# Antibody mutations against a SPOR domain-containing protein

The target was a SPOR domain-containing protein from Rhodocyclales.

Target sequence: MTKTVTGDFSSKDAMENVLDDLVSVGIPRENVFLATEQMQVKVITPDVTEREVTEILMRHNPTKMH

Starting antibody Fv, with heavy and light chains each numbered sequentially: VH: DVHLQESGPGLVKPSQSLSLTCYVTGYSITSIKHLTWIRQFPGNKLEWMGYIRYSGYTGYNPSLKNRISITRDTSKNQFFLKLNSVTAEDTASYYCAALFSYSGIIREYWGQGTTLTVSS VL: QIVLTQSPAIMSASPGEKVTLTCSASSTVDFYGIYWYQQKPGSSPKLWIYSISNLASGVPARFSGSGSGTSYSLTISSLEAEDGASYFCHQAYLGSRTFGGGTKLEIK

Here is the predicted structure of the unmutated complex.
Amino acid sequence: MTKTVTGDFSSKDAMENVLDDLVSVGIPRENVFLATEQMQVKVITPDVTEREVTEILMRHNPTKMH
Amino acid sequence: DVHLQESGPGLVKPSQSLSLTCYVTGYSITSIKHLTWIRQFPGNKLEWMGYIRYSGYTGYNPSLKNRISITRDTSKNQFFLKLNSVTAEDTASYYCAALFSYSGIIREYWGQGTTLTVSS
Amino acid sequence: QIVLTQSPAIMSASPGEKVTLTCSASSTVDFYGIYWYQQKPGSSPKLWIYSISNLASGVPARFSGSGSGTSYSLTISSLEAEDGASYFCHQAYLGSRTFGGGTKLEIK
């Protein structure tokens, strides 16, 4: 089963830092979506890795987690 | 333009600890996403050993996690591998590597490697 | 731990031929993909393909990567002499990072 983990961020720089952090730990770029008009990073991840992905997003001080 | 170079003792006795240094030039290690140790055994098999992330978080191969420690010294722009309780099966070439990501594009640079032999 | 199998261990081909190298995983790696490394004798491995199909910087366009589930491939559309090397697949799943045993590609 897969889930989408979504976080809102305060800047495009923060979103790019999150993207790079996710890719660096092995998450395919294709599973990370940057919605720049909404300032959101969306990550498709298996249920078993959801907590780890959420922790990565939280390290970047999101304005909201969904 | 990042350059990595491994340095170590070349020979370690069984049951002792192996210690390696990776010297990094051309970029600050606080800005590199992952600083990684990989080894290659005789017969060319590769094994990922572990990394230290820019935040200081470490991740280790489960088969090594009771013996391995990866640390860094940001003021010297170096990072280190320590592997405890070595045996002849730890004989390998050891590489350090740096992973960069910019806008989701990965670049990875490796050192040239250093051979470490575990022998009496 | 995910086991990556690359067969055969040694493969030969002539310049101009299409070459496909395979990597089989013991369980699915769809979500974290497969990386490929190229290693020439006397040199360290180089990242060649990341996240299944993205070419690393400087990798010629004749290389491509594909696959899903447990079956992944690196393809060279028209072999050149400089492509002779060992190629290793690697999976970067957060809890288990492993390499395949490699395939040595020899140029005839």

All structures and binding effects here are computed predictions that experiments would have to confirm.

## The target's Asp21 and the light-chain loops

Round 1 combined heavy Arg53 to His, heavy Ile106 to Tyr and light Phe31 to Leu. On the target, the arginine formed a salt bridge with Asp21 and packed against Val25, the isoleucine touched Val23, and the phenylalanine lay against Thr2 and Pro46. Predicted affinity was reduced, and the starting design remained the running best. No reliable pose emerged. Losing the salt bridge may have hurt, but no single mutation could be blamed.

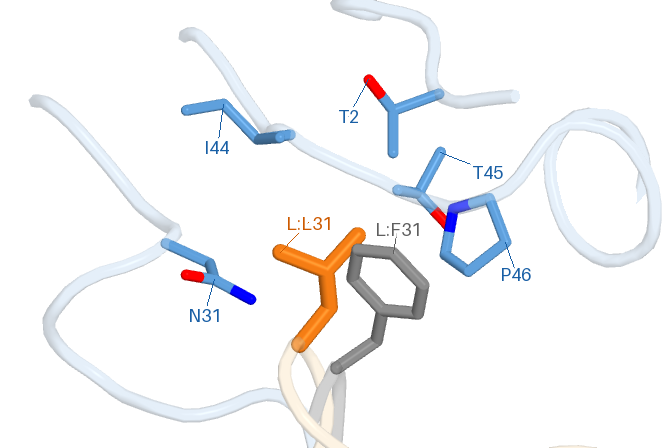
Light Phe31 to Leu near the target's Thr2 and Pro46, with the old side chain gray, the new one orange and target residues blue. These views use one predicted model apiece and draw its polar contacts as dashes; the text counts only contacts that most of the models share.

Round 2 changed heavy Lys33, which rested against the target's Asp20 and Ser24, to Arg. With this mutation the binder was expected to bind more tightly, and it became the running best. The arginine kept those contacts, adding a salt bridge with the target's Asp21 and a hydrogen bond to Asn17. Both side chains are positive, so the gain probably came from arginine's longer reach and broad hydrogen-bonding head.

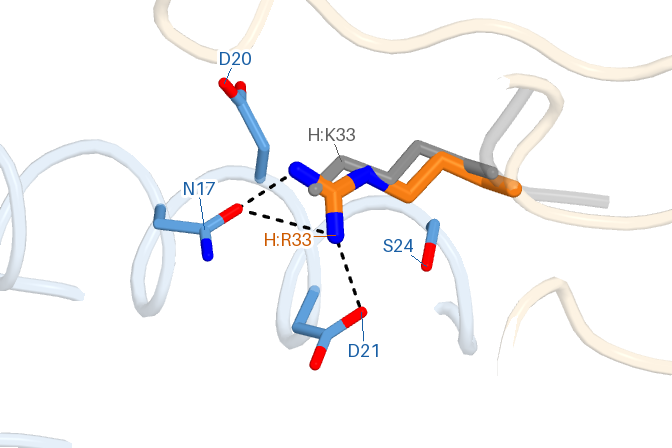
Heavy Lys33 to Arg with the target's Asn17, Asp20, Asp21 and Ser24.

Round 3 introduced heavy Ser101 to Ala, light Tyr32 to Arg and light Asn54 to Leu. The serine hydrogen-bonded to the target's Asp20, the tyrosine packed against Thr49, and the asparagine only grazed Glu30. Together the mutations raised predicted affinity greatly, and all were carried forward.

Light Arg32 formed a salt bridge with the target's Glu52, hydrogen-bonded to the Val25 backbone and lay along Gly26 and Ile27. Light Phe31 gained contact with the target's Ile27, Pro28 and Thr49. Heavy Ala101 still touched Asp20, without the hydrogen bond, while light Leu54 made no lasting contact. The new charge pair was a plausible source of the gain, though it was never tested alone.

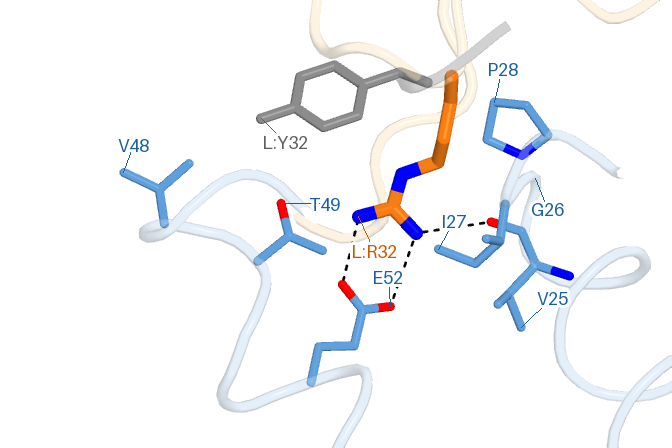
Light Tyr32 to Arg with the target's Val25, Gly26, Ile27, Thr49 and Glu52.

## Heavy CDR3 and light CDR1

Round 4 changed heavy Ala101, which sat against the target's Asp20, to Arg. Predicted affinity was sharply reduced, and the alanine stayed. The variant had no dependable pose. Although a positive charge beside an aspartate looks attractive, this position may have had room only for small residues such as serine and alanine.

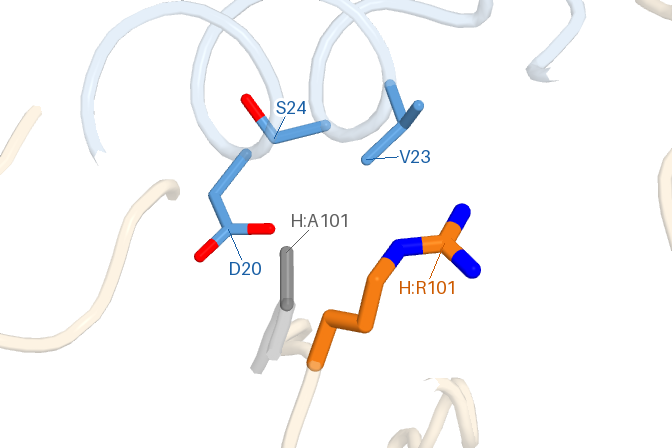
Heavy Ala101 to Arg, overlaid on the earlier pose, near the target's Asp20, Val23 and Ser24.

Round 5 paired light Phe31 to Tyr with light Tyr93 to Asp. The phenylalanine packed against the target's Ile27, Pro28, Asn31, Pro46 and Thr49, whereas the tyrosine had no consistent partner. The binder was expected to bind far less tightly, and both mutations were dropped. The pose moved, leaving light Tyr31 hydrogen-bonded to the target's Asp21 and light Asp93 without steady contact. A hydroxyl may have suited the largely nonpolar patch poorly, or the added negative charge may have clashed with an acidic target.

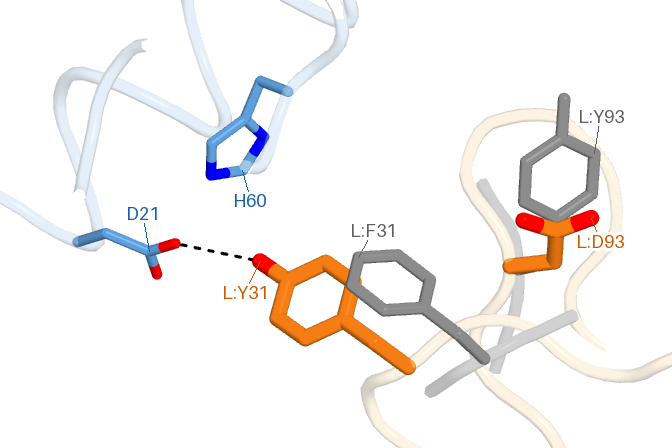
Light Phe31 to Tyr and light Tyr93 to Asp, with the old binder overlaid on the new pose and the target's Asp21 and His60 shown.

Round 6 tried heavy Gly104 to Val, heavy Ile106 to Leu and light Asp30 to Asn. The glycine's backbone hydrogen-bonded to the target's Asp20, the isoleucine met Val23, and the aspartate brushed Thr49. Introducing these mutations lowered predicted affinity greatly, so the running best stood. The pose could not be established. A branched valine may have distorted the loop where glycine fitted, although the other mutations could have contributed.

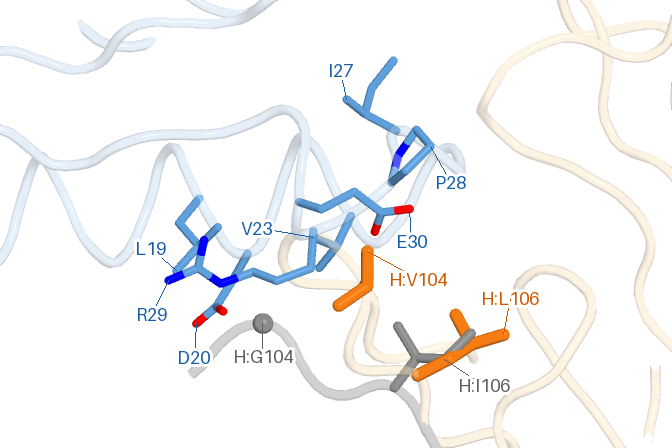
Heavy Gly104 to Val and heavy Ile106 to Leu, overlaid on the earlier pose, near the target's Asp20 and Val23.

## The helix bearing Asp20 and Ser24

Round 7 changed heavy His34, which lay against the target's Ser24 and Val25, to Leu. Predicted affinity was reduced, and the histidine was retained. The leucine hardly reached Ser24, and light Phe31 traded the target's Ile27 and Pro28 for Thr2 and Ile44. A nonpolar side chain was probably a poor partner for the serine and its backbone.

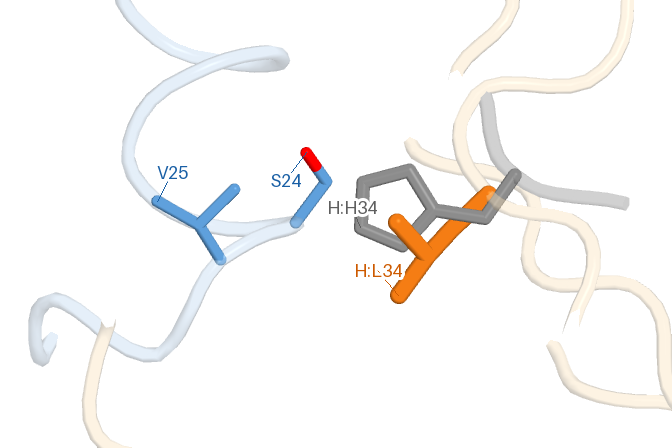
Heavy His34 to Leu beside the target's Ser24 and Val25.

Round 8 changed heavy Ser103, whose backbone hydrogen-bonded to the target's Asp20, to Lys. The binder was expected to bind more tightly and became the running best. The backbone bond survived, and the longer side chain reached the target's Glu16. No salt bridge appeared, but extra packing and a positive charge near acidic residues may have helped.

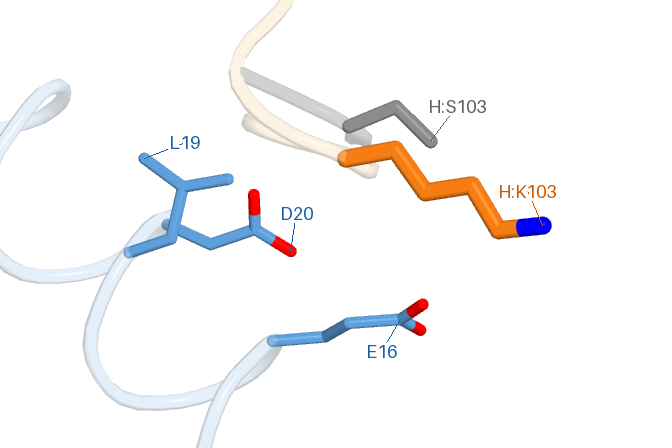
Heavy Ser103 to Lys with the target's Glu16, Leu19 and Asp20.

Round 9 changed heavy Tyr102, which only skimmed the target's Asp20, to Lys. This lowered predicted affinity, and the running best was unchanged. The lysine was equally peripheral, so the contacts did not explain the loss.

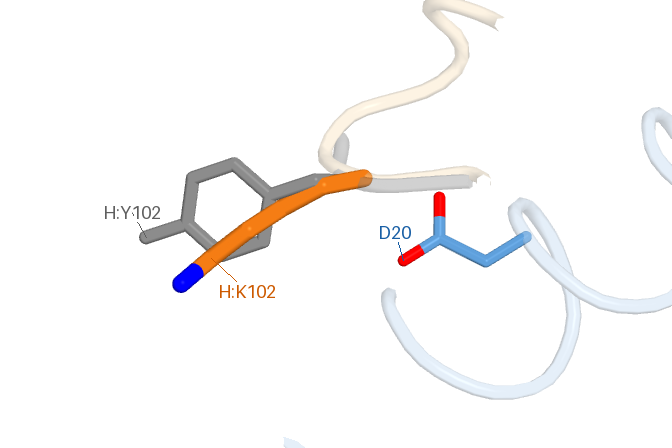
Heavy Tyr102 to Lys near the target's Asp20.

Round 10 combined heavy Tyr102 to Lys with heavy His34 to Asn. The tyrosine still just reached the target's Asp20, and the histidine rested on Ser24. Predicted affinity improved, and both mutations entered the running best.

Heavy Asn34 hydrogen-bonded to the backbone of the target's Ser24, and heavy Arg53 also gained a hydrogen bond to that residue. Heavy Lys102 stayed peripheral, while heavy Lys103 lost touch with Glu16. Since the lysine mutation alone had been unfavorable, the asparagine probably drove the gain, its compact amide suiting a polar site better than histidine or leucine.

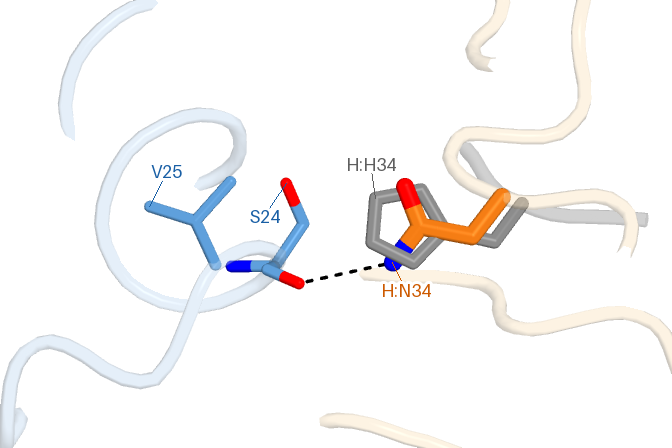
Heavy His34 to Asn beside the target's Ser24 and Val25.

## The heavy-chain residues around Asp21

Round 11 changed heavy Arg53 to Ser. The arginine paired with the target's Asp21, hydrogen-bonded to Ser24 and packed against Val25, though it lay near the like-charged Arg59. With serine the binder was expected to bind much less tightly, and the arginine stayed. Serine held no steady contact, apparently being too short. Any relief from repulsion, and a new salt bridge from heavy Arg33 to the target's Asp20, did not compensate.

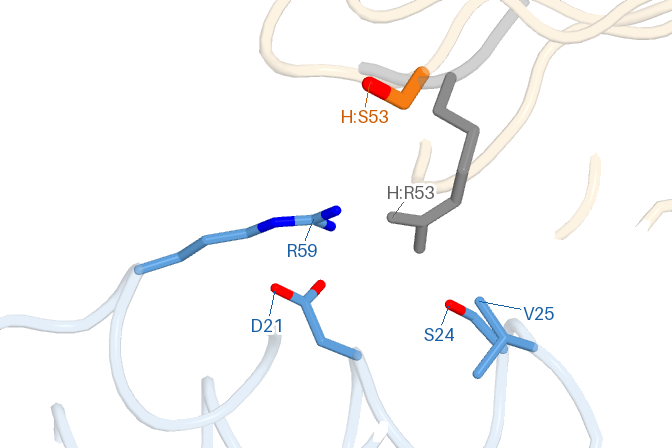
Heavy Arg53 to Ser with the target's Asp21, Ser24, Val25 and Arg59.

Round 12 paired heavy Arg53 to Leu with light Phe31 to Tyr, altering the residues that met the target's Asp21 and its patch around Pro28 and Pro46. Predicted affinity fell steeply, and neither was kept. In a shifted pose, the leucine touched only the target's Val25 and the tyrosine only Pro46, while light Arg32 lost its salt bridge with Glu52. Weakened charge pairing on both chains was a likely cause, though the mutations' shares were unclear.

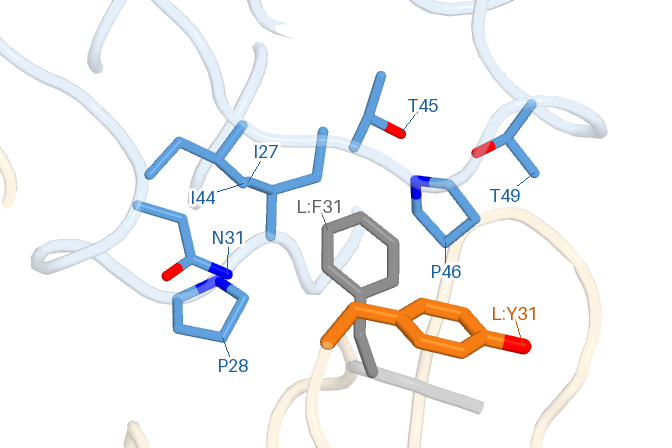
Light Phe31 to Tyr with the target's Ile27, Pro28, Asn31, Pro46 and Thr49.

Round 13 introduced heavy Arg33 to Pro, heavy Arg53 to Ser and heavy Tyr54 to Trp. Both arginines formed salt bridges with the target's Asp21, and the tyrosine hydrogen-bonded to it. Predicted affinity was greatly reduced, leaving the running best in place. The proline touched only the target's Ser24, the serine had no stable partner, and the tryptophan packed against Asp21 and Arg59. Packing evidently could not replace the polar network.

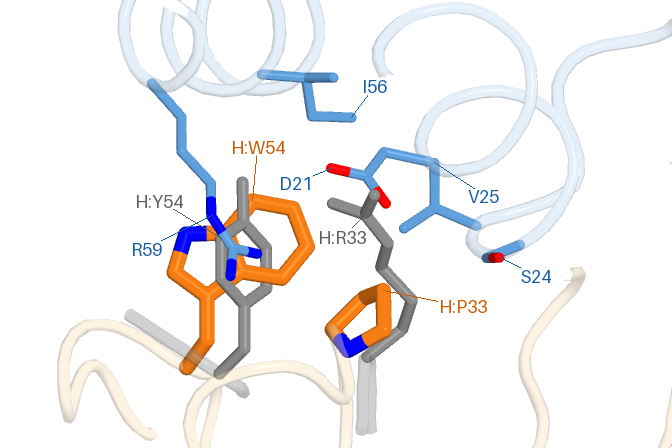
Heavy Arg33 to Pro and heavy Tyr54 to Trp, with the old binder overlaid on the new pose, near the target's Asp21, Ser24 and Arg59.

Round 14 tried heavy Arg33 to Asp, heavy Gly104 to Pro and light Asp30 to Tyr. The arginine bonded to the target's Asn17 and Asp21, the glycine's backbone to Asp20, and the aspartate lightly touched Thr49. The binder was expected to bind far less tightly, and the set was discarded. No trustworthy pose was found. Plausibly, the new aspartate repelled the acidic helix, and proline, lacking a backbone NH, could not donate a hydrogen bond.

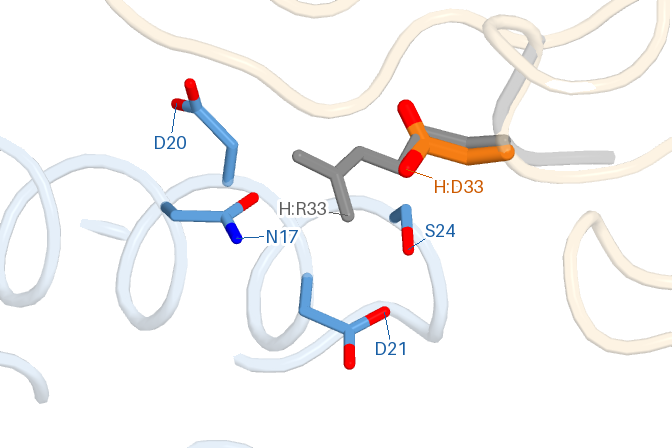
Heavy Arg33 to Asp, overlaid on the earlier pose, near the target's Asn17, Asp20, Asp21 and Ser24.

Round 15 combined heavy Arg53 to Tyr with light Asp30 to Asn. The arginine held the target's Asp21, Ser24 and Val25, while the aspartate brushed Thr49. These mutations lowered predicted affinity markedly and were not kept. The pose shifted, with heavy Tyr53 hydrogen-bonding to the target's Asp21 and Arg59, and light Asn30 to Glu52. The new bonds apparently did not offset the lost salt bridge and light Phe31's reduced packing.

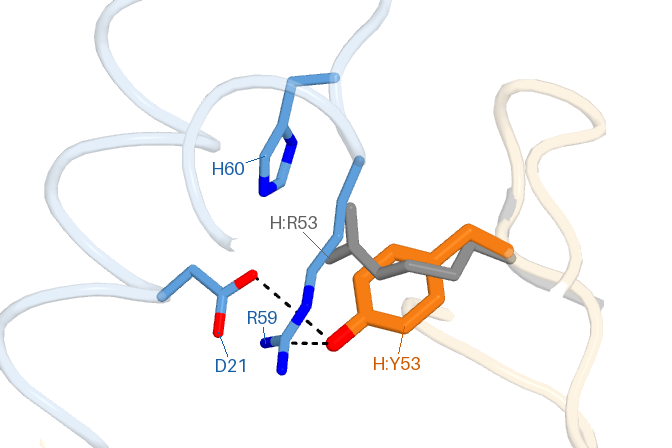
Heavy Arg53 to Tyr, with the old binder overlaid on the new pose, near the target's Asp21, Arg59 and His60.

## The complete interface

The best design overall came from round 10 and was predicted to bind far more tightly than the start, with a confidently modelled interface. It carried heavy Arg33, Asn34, Ala101, Lys102 and Lys103, plus light Arg32 and Leu54.

Final sequence: VH: DVHLQESGPGLVKPSQSLSLTCYVTGYSITSIRNLTWIRQFPGNKLEWMGYIRYSGYTGYNPSLKNRISITRDTSKNQFFLKLNSVTAEDTASYYCAALFAKKGIIREYWGQGTTLTVSS VL: QIVLTQSPAIMSASPGEKVTLTCSASSTVDFRGIYWYQQKPGSSPKLWIYSISLLASGVPARFSGSGSGTSYSLTISSLEAEDGASYFCHQAYLGSRTFGGGTKLEIK

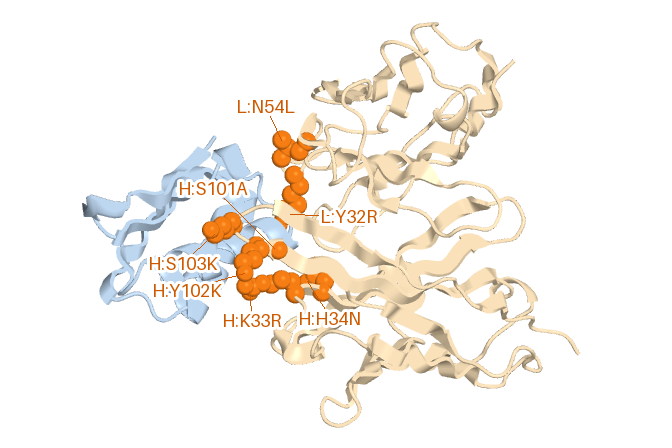
The whole final complex, with the target pale blue, the binder pale orange and side chains that differ from the start as orange spheres.

## What this target wants from a binder

The predictions favored well-placed positive charges: arginines at heavy 33 and 53 for the target's Asp21, supported by heavy Tyr54, and an arginine at light 32 facing Glu52. At the target's Ser24, they favored a compact polar residue at heavy 34. Beside Asp20, the preferred loop had a small residue at heavy 101, lysine at heavy 103 and glycine at heavy 104, the last two bonding through their backbones. Nonpolar packing came from heavy Leu99 on the target's Ser24, heavy Ile106 on Val23, and light Phe31 on the patch around Ile27, Pro28 and Pro46.

The predictions argued against removing heavy Arg53, placing leucine at heavy 34, or adding charge indiscriminately, as arginine at heavy 101 and lysine alone at heavy 102 showed. Replacing heavy Gly104 or light Phe31, or giving up the positive charge at heavy 33, was also disfavored, though only ever tested alongside other mutations.